# Fitting a minibinder to the sheet of CyaY

A tryptophan lay on the β-sheet of the target, the iron-sulfur cluster assembly protein CyaY from Colwellia, offering its broad ring to a helical, 94-residue minibinder. All structures and binding changes here were predicted computationally, and none was confirmed by measurement.

Target: MNDSQYNLLADEIILQIEEAIEDCGTDIDYEGVGGMLTLTFKSGSKVIINKQAPLQEIWVATKFNGHHFQCEDGQWTDKRGGGELWQFLSKAISIQADTEITISAG

Starting binder: SSLISDEGLERILEEMQEFLANVLKVLEKLDDEDFIDQILEFVKDNFEDLFERLAPKMREEQKKRFRELIEELAEEMEEFREEKKEERRRRRRR

Structure prediction before any mutation:
Amino acid sequence: MNDSQYNLLADEIILQIEEAIEDCGTDIDYEGVGGMLTLTFKSGSKVIINKQAPLQEIWVATKFNGHHFQCEDGQWTDKRGGGELWQFLSKAISIQADTEITISAG
Amino acid sequence: SSLISDEGLERILEEMQEFLANVLKVLEKLDDEDFIDQILEFVKDNFEDLFERLAPKMREEQKKRFRELIEELAEEMEEFREEKKEERRRRRRR
Repeated sequence: MNDSQYNLLADEIILQIEEAIEDCGTDIDYEGVGGMLTLTFKSGSKVIINKQAPLQEIWVATKFNGHHFQCEDGQWTDKRGGGELWQFLSKAISIQADTEITISAG
Repeated sequence: SSLISDEGLERILEEMQEFLANVLKVLEKLDDEDFIDQILEFVKDNFEDLFERLAPKMREEQKKRFRELIEELAEEMEEFREEKKEERRRRRRR
């Protein structure tokens, strides 16, 4: 995958996450700056999502863990224990929002 | 087997600096020392992983430049932690 293809896919997934957060029905603030998306929960805790262009990955840090996801065949996955990105985010967001939330690409 | 150009390396190093700067802006608003320490540890691990995975594409001079920046950013993270501790001490005295 070349750099342009990566940036399109990474920008797309960042936008999809923002839209899913807006649509999830729970008050979660988000802010995007320079390839980094930050979610802020009522508790004050955060989830940080950042583009990692040199490795063509997305880094995600939650209150509990951090993982790198790579895009293969339209799926963002982490082979080192993070699993599929939407499932990972849904779990982290549910814990940090203290309510069950499932998000997906739409 | 393509190697990273010097220009490409500089762009990567700039991205690392911007990434840390953005993380520190997010953490500036927090008083949770344990969460701050954990996020900074994740950032530190991210820089080390980036170095390790890019190392096969770097010349020795480029690796030295990369390691020097990692050390500089680690110092910046430590300074941030100390500033947060001093802020907390001032608040408790009031």

The binder's first two helices spanned the site around that tryptophan, Trp59. Each design added substitutions to the parent, the best binder up to that point.

## F35L and D49E

The predicted binding outcome for F35L and D49E, compared with the parent, was a wash. The binder's Phe35 had rested against the target's Lys46 and Lys63, whereas leucine only grazed Gly44 and Ser45. Glu49 kept the salt bridge to CyaY's Arg80 and reached His68. The parent stayed.

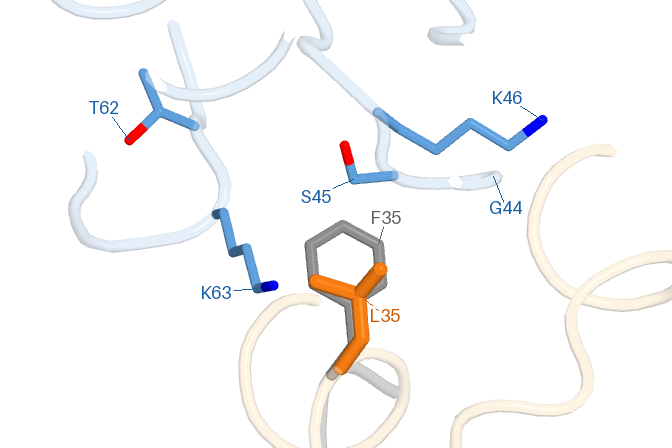
F35L near the target's Lys46 and Lys63, with the old side chain gray, the new one orange and target residues blue. Here and below, any dashes link polar atoms that lie close in one sampled model; the text goes by what most predictions agree on, which may be fewer bonds.

## D49E and R53Q

With D49E and R53Q, the modelled binder held the target about as firmly, so the parent stood. Glutamine gave up Arg53's salt bridge to the target's Glu57, but also removed a positive charge near its Arg80, perhaps an even trade. Glu49 again paired with Arg80.

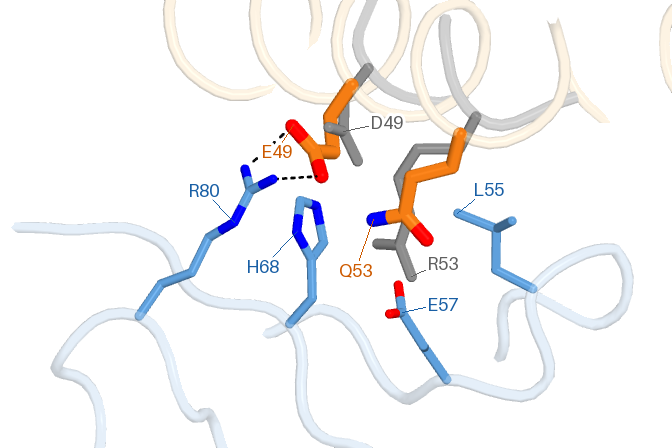
D49E and R53Q beside the target's Leu55, Glu57, His68 and Arg80.

## Q38E and I39V

With Q38E and I39V in place, the binder was predicted to underperform the parent badly, and both were dropped. Gln38 had hydrogen-bonded to the target's backbone at Lys63 and Phe64. Glutamate lost those bonds, and its charge may have sat poorly near backbone oxygens. Val39 still touched CyaY's Ile48.

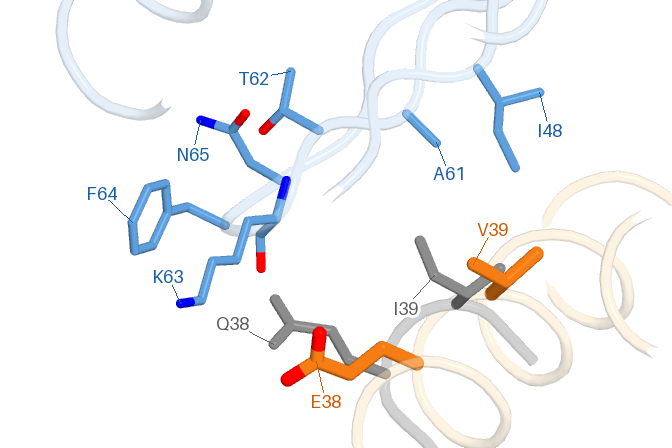
Q38E and I39V with the target's Ile48, Lys63 and Phe64.

## Q38D and R53S

Predicted affinity for the Q38D and R53S variant went down sharply, and it was discarded. Asp38 also lost the backbone bonds, while little Ser53 left the target's Glu57 unpaired and scarcely reached Leu55. Two large losses with an acid at binder position 38 cast suspicion on that charge, though neither isolated it.

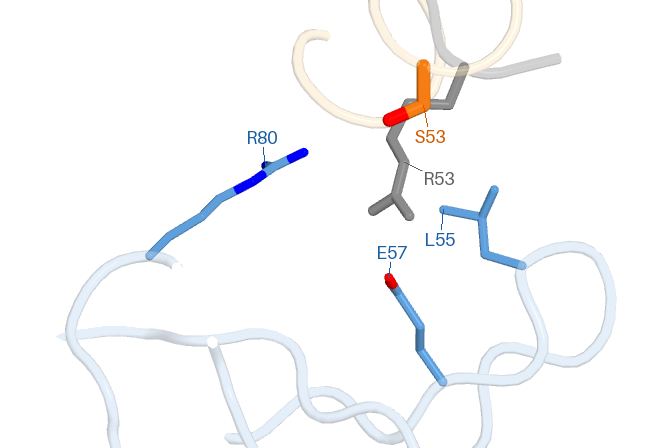
R53S near the target's Leu55, Glu57 and Arg80.

## F19L and N22F

For the F19L and N22F variant, the computed strength of binding grew, making it the new parent. Leu19 kept the contacts with the target's Asn50 and Trp59 but released Met36. Phe22 covered both Met36 and Val33, a nonpolar patch that plausibly suited a ring better than asparagine's amide.

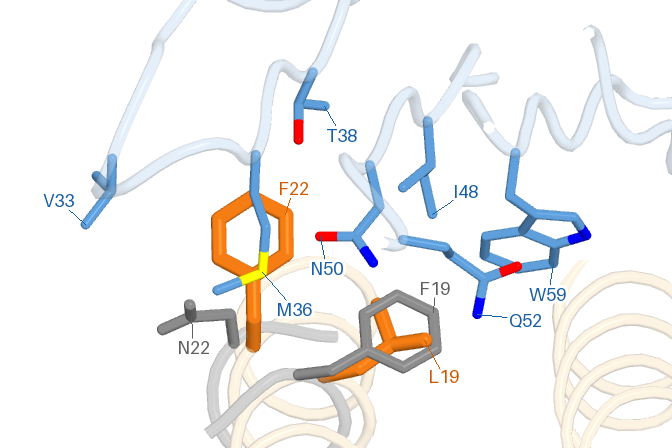
F19L and N22F against the target's Val33, Met36, Asn50 and Trp59.

## F35D and I39M

The modelled outcome for F35D and I39M was a gain over the parent, and both were carried forward. Asp35 replaced the ring's packing with a salt bridge to the target's Lys63. Longer, flexible Met39 settled onto CyaY's Ile48 and Ala61, which isoleucine had only brushed in this parent. Either change could have helped.

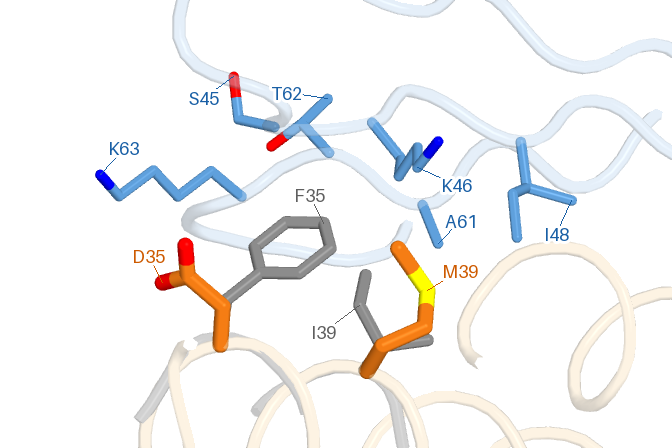
F35D and I39M among the target's Ile48, Ala61 and Lys63.

## V23Y and D35W

With V23Y and D35W, the binder was expected to hold the target far less firmly, so neither was kept. Trp35 lay against the target's Ser45 and Lys63 without a salt bridge. Tyr23 added Ala61 to valine's Ile48 contact, while the binder's Met39 lost Ala61 and its Phe22 lost Leu37 and Thr38. The added bulk may have displaced these neighbours.

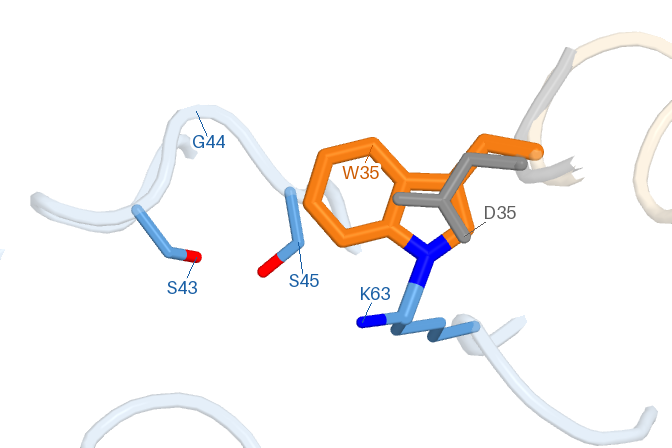
D35W beside the target's Ser45 and Lys63.

## N46H and D49W

With N46H and D49W in place, the binder appeared to match the parent in the predictions, and the parent remained. His46 preserved asparagine's hydrogen bonds to the target's Gln52 and His68, along with its Trp59 contact. Trp49 exchanged the Arg80 salt bridge for packing and a hydrogen bond to CyaY's Glu57, suggesting room for a large ring here.

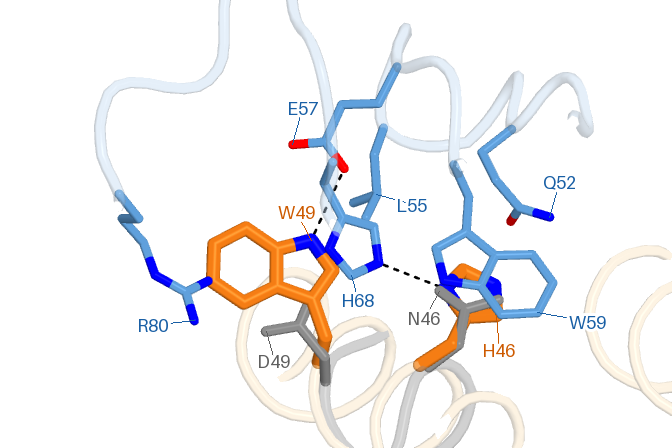
N46H and D49W with the target's Gln52, Glu57, Trp59, His68 and Arg80.

## I12L and L54Y

Predicted affinity for the I12L and L54Y variant fell steeply, and it was set aside. Leu12 still touched the target's Pro54, and Tyr54 traded packing on that proline for a hydrogen bond to its backbone. Farther off, the binder's Leu19 lost Met36 and its Phe22 lost Leu37 and Thr38, hinting that helix 1 had shifted.

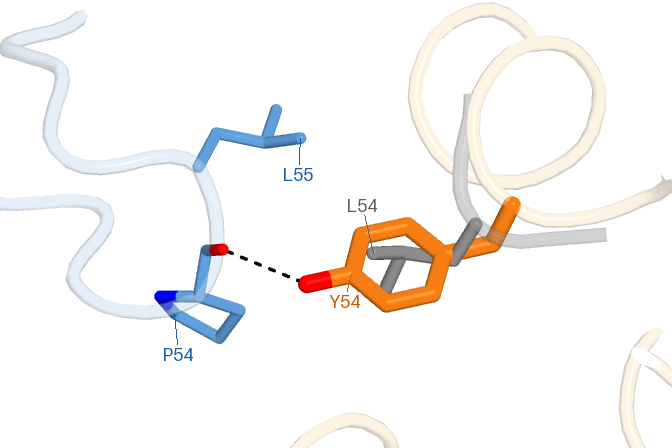
L54Y next to the target's Pro54 and Leu55.

## V26A and F42L

For the V26A and F42L variant, predicted binding strengthened, and it became the parent. Ala26 gave up valine's packing on the target's Thr38 and Lys46, but its backbone hydrogen-bonded to that lysine. Leu42 kept CyaY's Ala61 and Asn65 and released Phe64, whose backbone gained a hydrogen bond from the binder's Gln38. Smaller side chains may have let the helices sit closer.

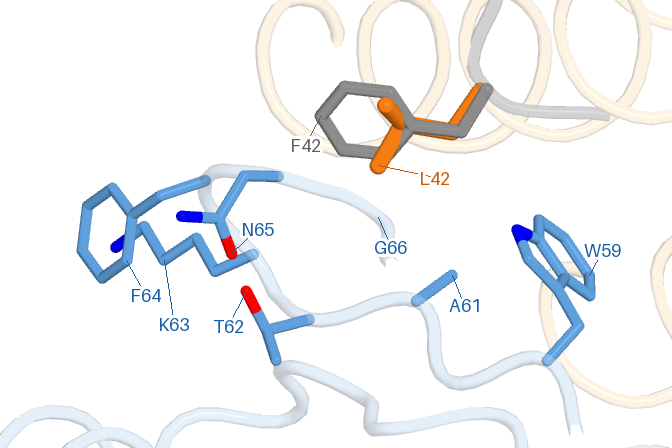
F42L near the target's Ala61, Phe64 and Asn65.

## R53H and L54I

Against the parent, R53H and L54I were a computed wash and went no further. His53 kept the target's Leu55 but lost both the attraction to Glu57 and the repulsion from Arg80. Ile54 largely withdrew from CyaY's Pro54 and Leu55, although the binder's Leu50 picked up the proline, possibly compensating.

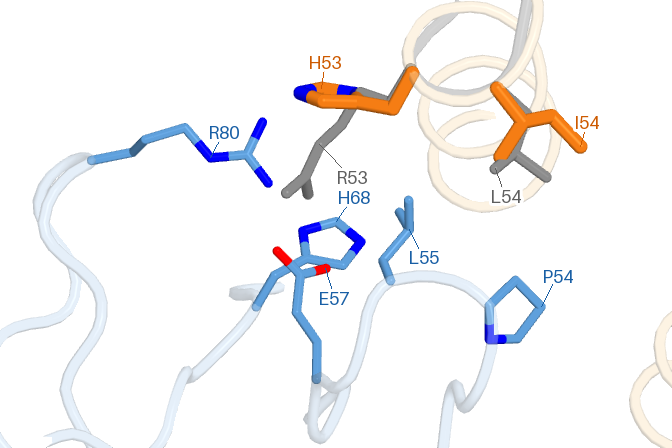
R53H and L54I beside the target's Pro54, Leu55 and Glu57.

## D49N and R53K

With D49N and R53K, the modelled binder gripped the target about as firmly, leaving the parent in place. Asn49 hydrogen-bonded to the target's His68, and Lys53 leaned on Leu55. The salt bridges to CyaY's Arg80 and Glu57 both vanished, so they seemed dispensable.

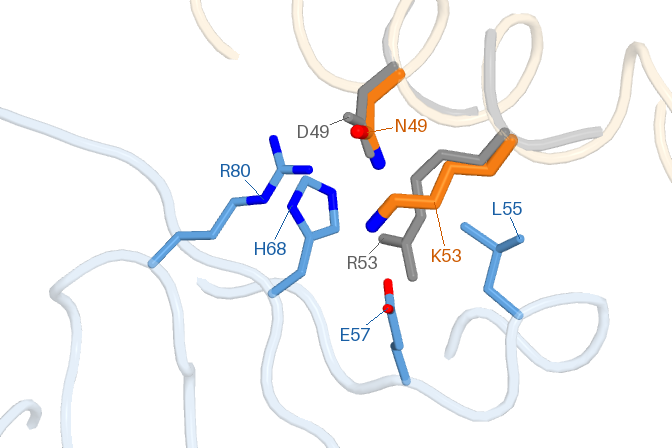
D49N and R53K with the target's Leu55, Glu57, His68 and Arg80.

## F22Q and Q38M

Carrying F22Q and Q38M, the binder was predicted to match the parent, which was retained. Gln22 kept the target's Val33 and Met36 but lost Leu37, Thr38 and Ile48. Met38 could not hydrogen-bond to CyaY's Phe64 backbone. The contacts did not explain why these losses cost so little.

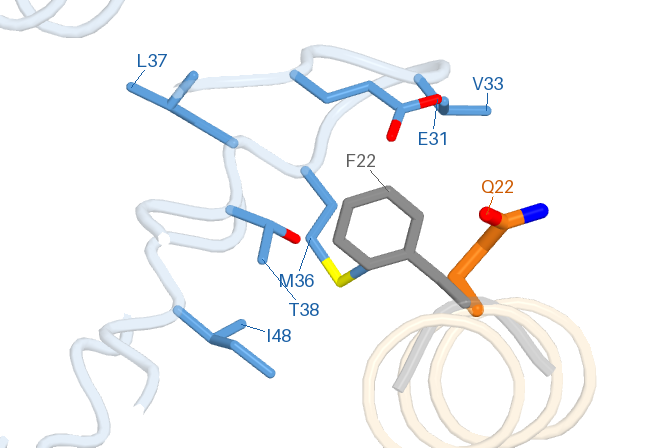
F22Q over the target's Val33, Met36, Leu37, Thr38 and Ile48.

## A26E and V43W

Predicted affinity for the A26E and V43W variant dropped a long way, and the pair was rejected. Glu26 replaced the backbone bond to the target's Lys46 with a salt bridge, but approached the like-charged Glu31. Trp43 spread from Trp59 onto CyaY's Ile48, Asn50 and Ala61, while the binder's Leu19 lost Trp59. Crowding and repulsion were both plausible causes.

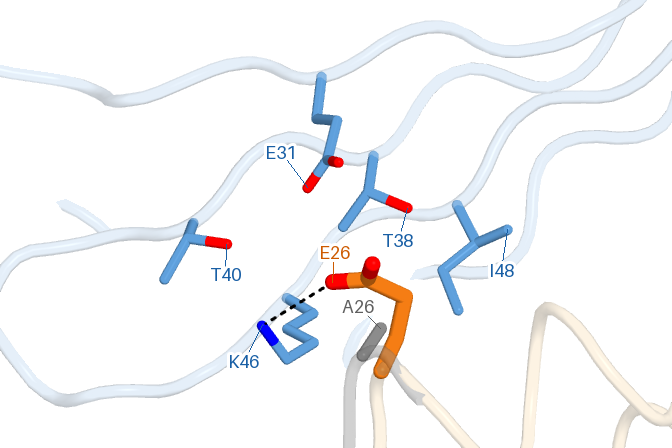
A26E near the target's Glu31, Thr38 and Lys46.

## I12E and R53E

For the I12E and R53E variant, the expected strength of binding shrank, so the parent stayed. Glu12 put a charge against the target's nonpolar Pro54, where isoleucine had been. Glu53 paired with CyaY's Arg80, but the binder's Asp49 lost that partner and took over the His68 hydrogen bond from Asn46. The new salt bridge seemed merely to replace an old one.

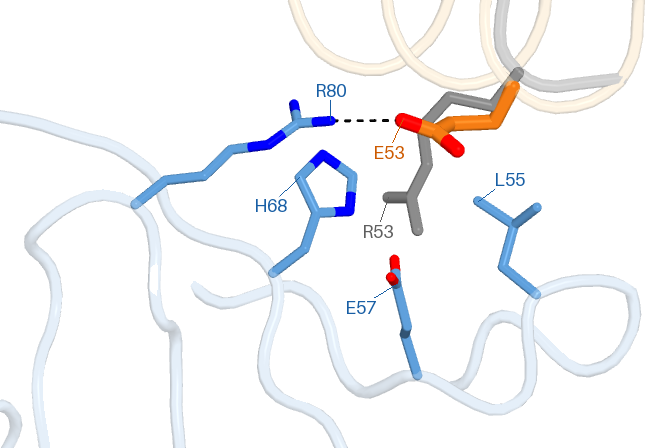
R53E beside the target's Glu57, His68 and Arg80.

## L19F and L30Y

The predicted outcome for L19F and L30Y was no real change from the parent, and neither was adopted. The restored Phe19 added the target's Ile48 to leucine's contacts, and Tyr30, in the binder's loop, extended from CyaY's Gly44 to Ser45. Both rings seemed to fit without adding anything useful.

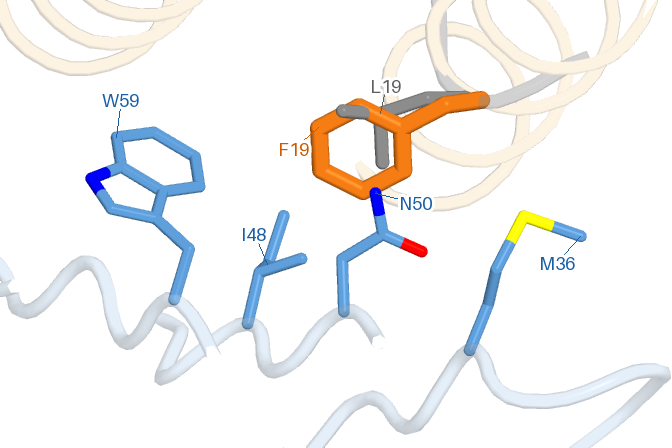
L19F against the target's Met36, Ile48, Asn50 and Trp59.

## M39L and R53Y

With M39L and R53Y, the modelled binder held the target less firmly, and both were left behind. Branched Leu39 kept the target's Ile48 but lost methionine's reach to Lys46 and Ala61, a plausible cost. Tyr53 retained only Leu55, and the binder's Asn46 again lost its bond to CyaY's His68, so the blame could not be assigned.

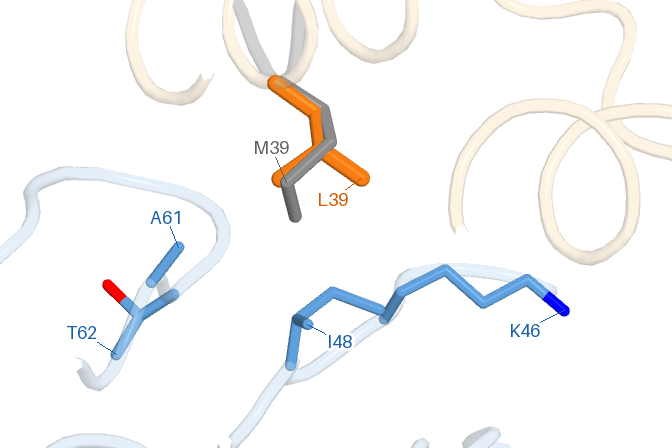
M39L among the target's Lys46, Ile48 and Ala61.

## E15K and Q38R

With E15K and Q38R in place, the binder was computed to bind about as well as the parent, which stood. Position 15, on helix 1, hardly met the target with either charge. Arg38 lost the bond to CyaY's Phe64 backbone, as methionine had. The earlier losses with acids therefore seemed more likely to reflect charge, though those designs had a different parent and other substitutions.

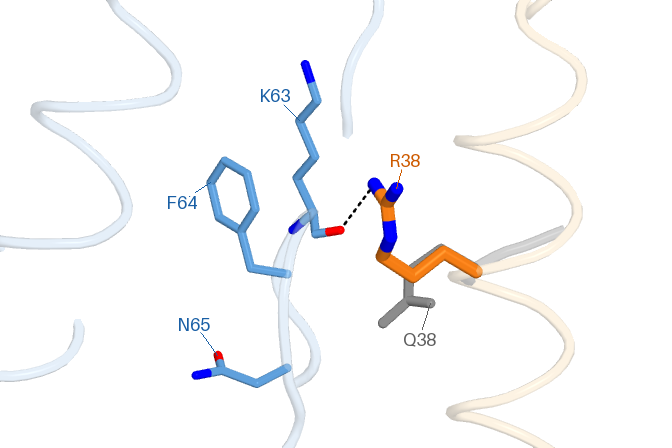
Q38R near the target's Lys63, Phe64 and Asn65.

## What CyaY wants from a binder

The best design combined F19L, N22F, V26A, F35D, I39M and F42L. It was predicted to bind far better than the starting binder, with a confidently modelled interface.

Final binder: SSLISDEGLERILEEMQELLAFVLKALEKLDDEDDIDQMLELVKDNFEDLFERLAPKMREEQKKRFRELIEELAEEMEEFREEKKEERRRRRRR

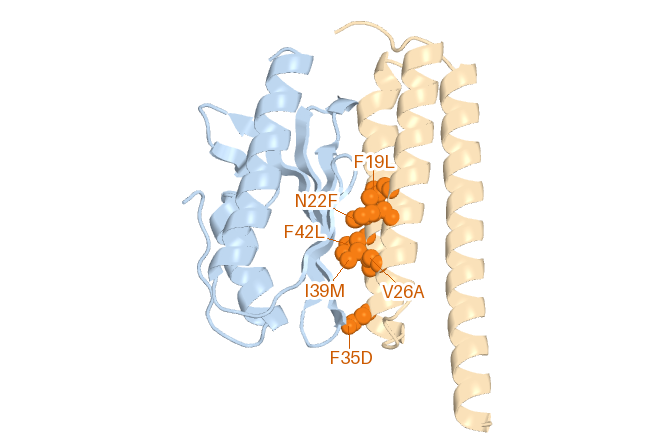
The final complex, with the target pale blue, the binder pale orange and side chains that differ from the start as orange spheres.

The predictions favored moderate nonpolar side chains over the sheet: the binder's Leu19 and Val43 on the target's Trp59, Val23 and Met39 on Ile48, and Leu42 on Ala61. Phenylalanine at binder position 22 covered CyaY's Val33 and Met36, although a design with glutamine there did as well. Ile12 and Leu54 supplied nonpolar cover for the target's Pro54.

Around that core, they favored a small residue at binder position 26, with its backbone bonded to the target's Lys46, an aspartate at 35 facing Lys63, and a hydrogen-bonding side chain at 46 for Gln52 and His68. Binder positions 49 and 53 accepted varied replacements, and their salt bridges appeared optional.

Because substitutions came in pairs, the warnings remain inferences. The predictions went against designs with acids at binder positions 12, 26 or 38, and against those with large aromatic rings at 23, 43 or 54, even where the rings made new contacts.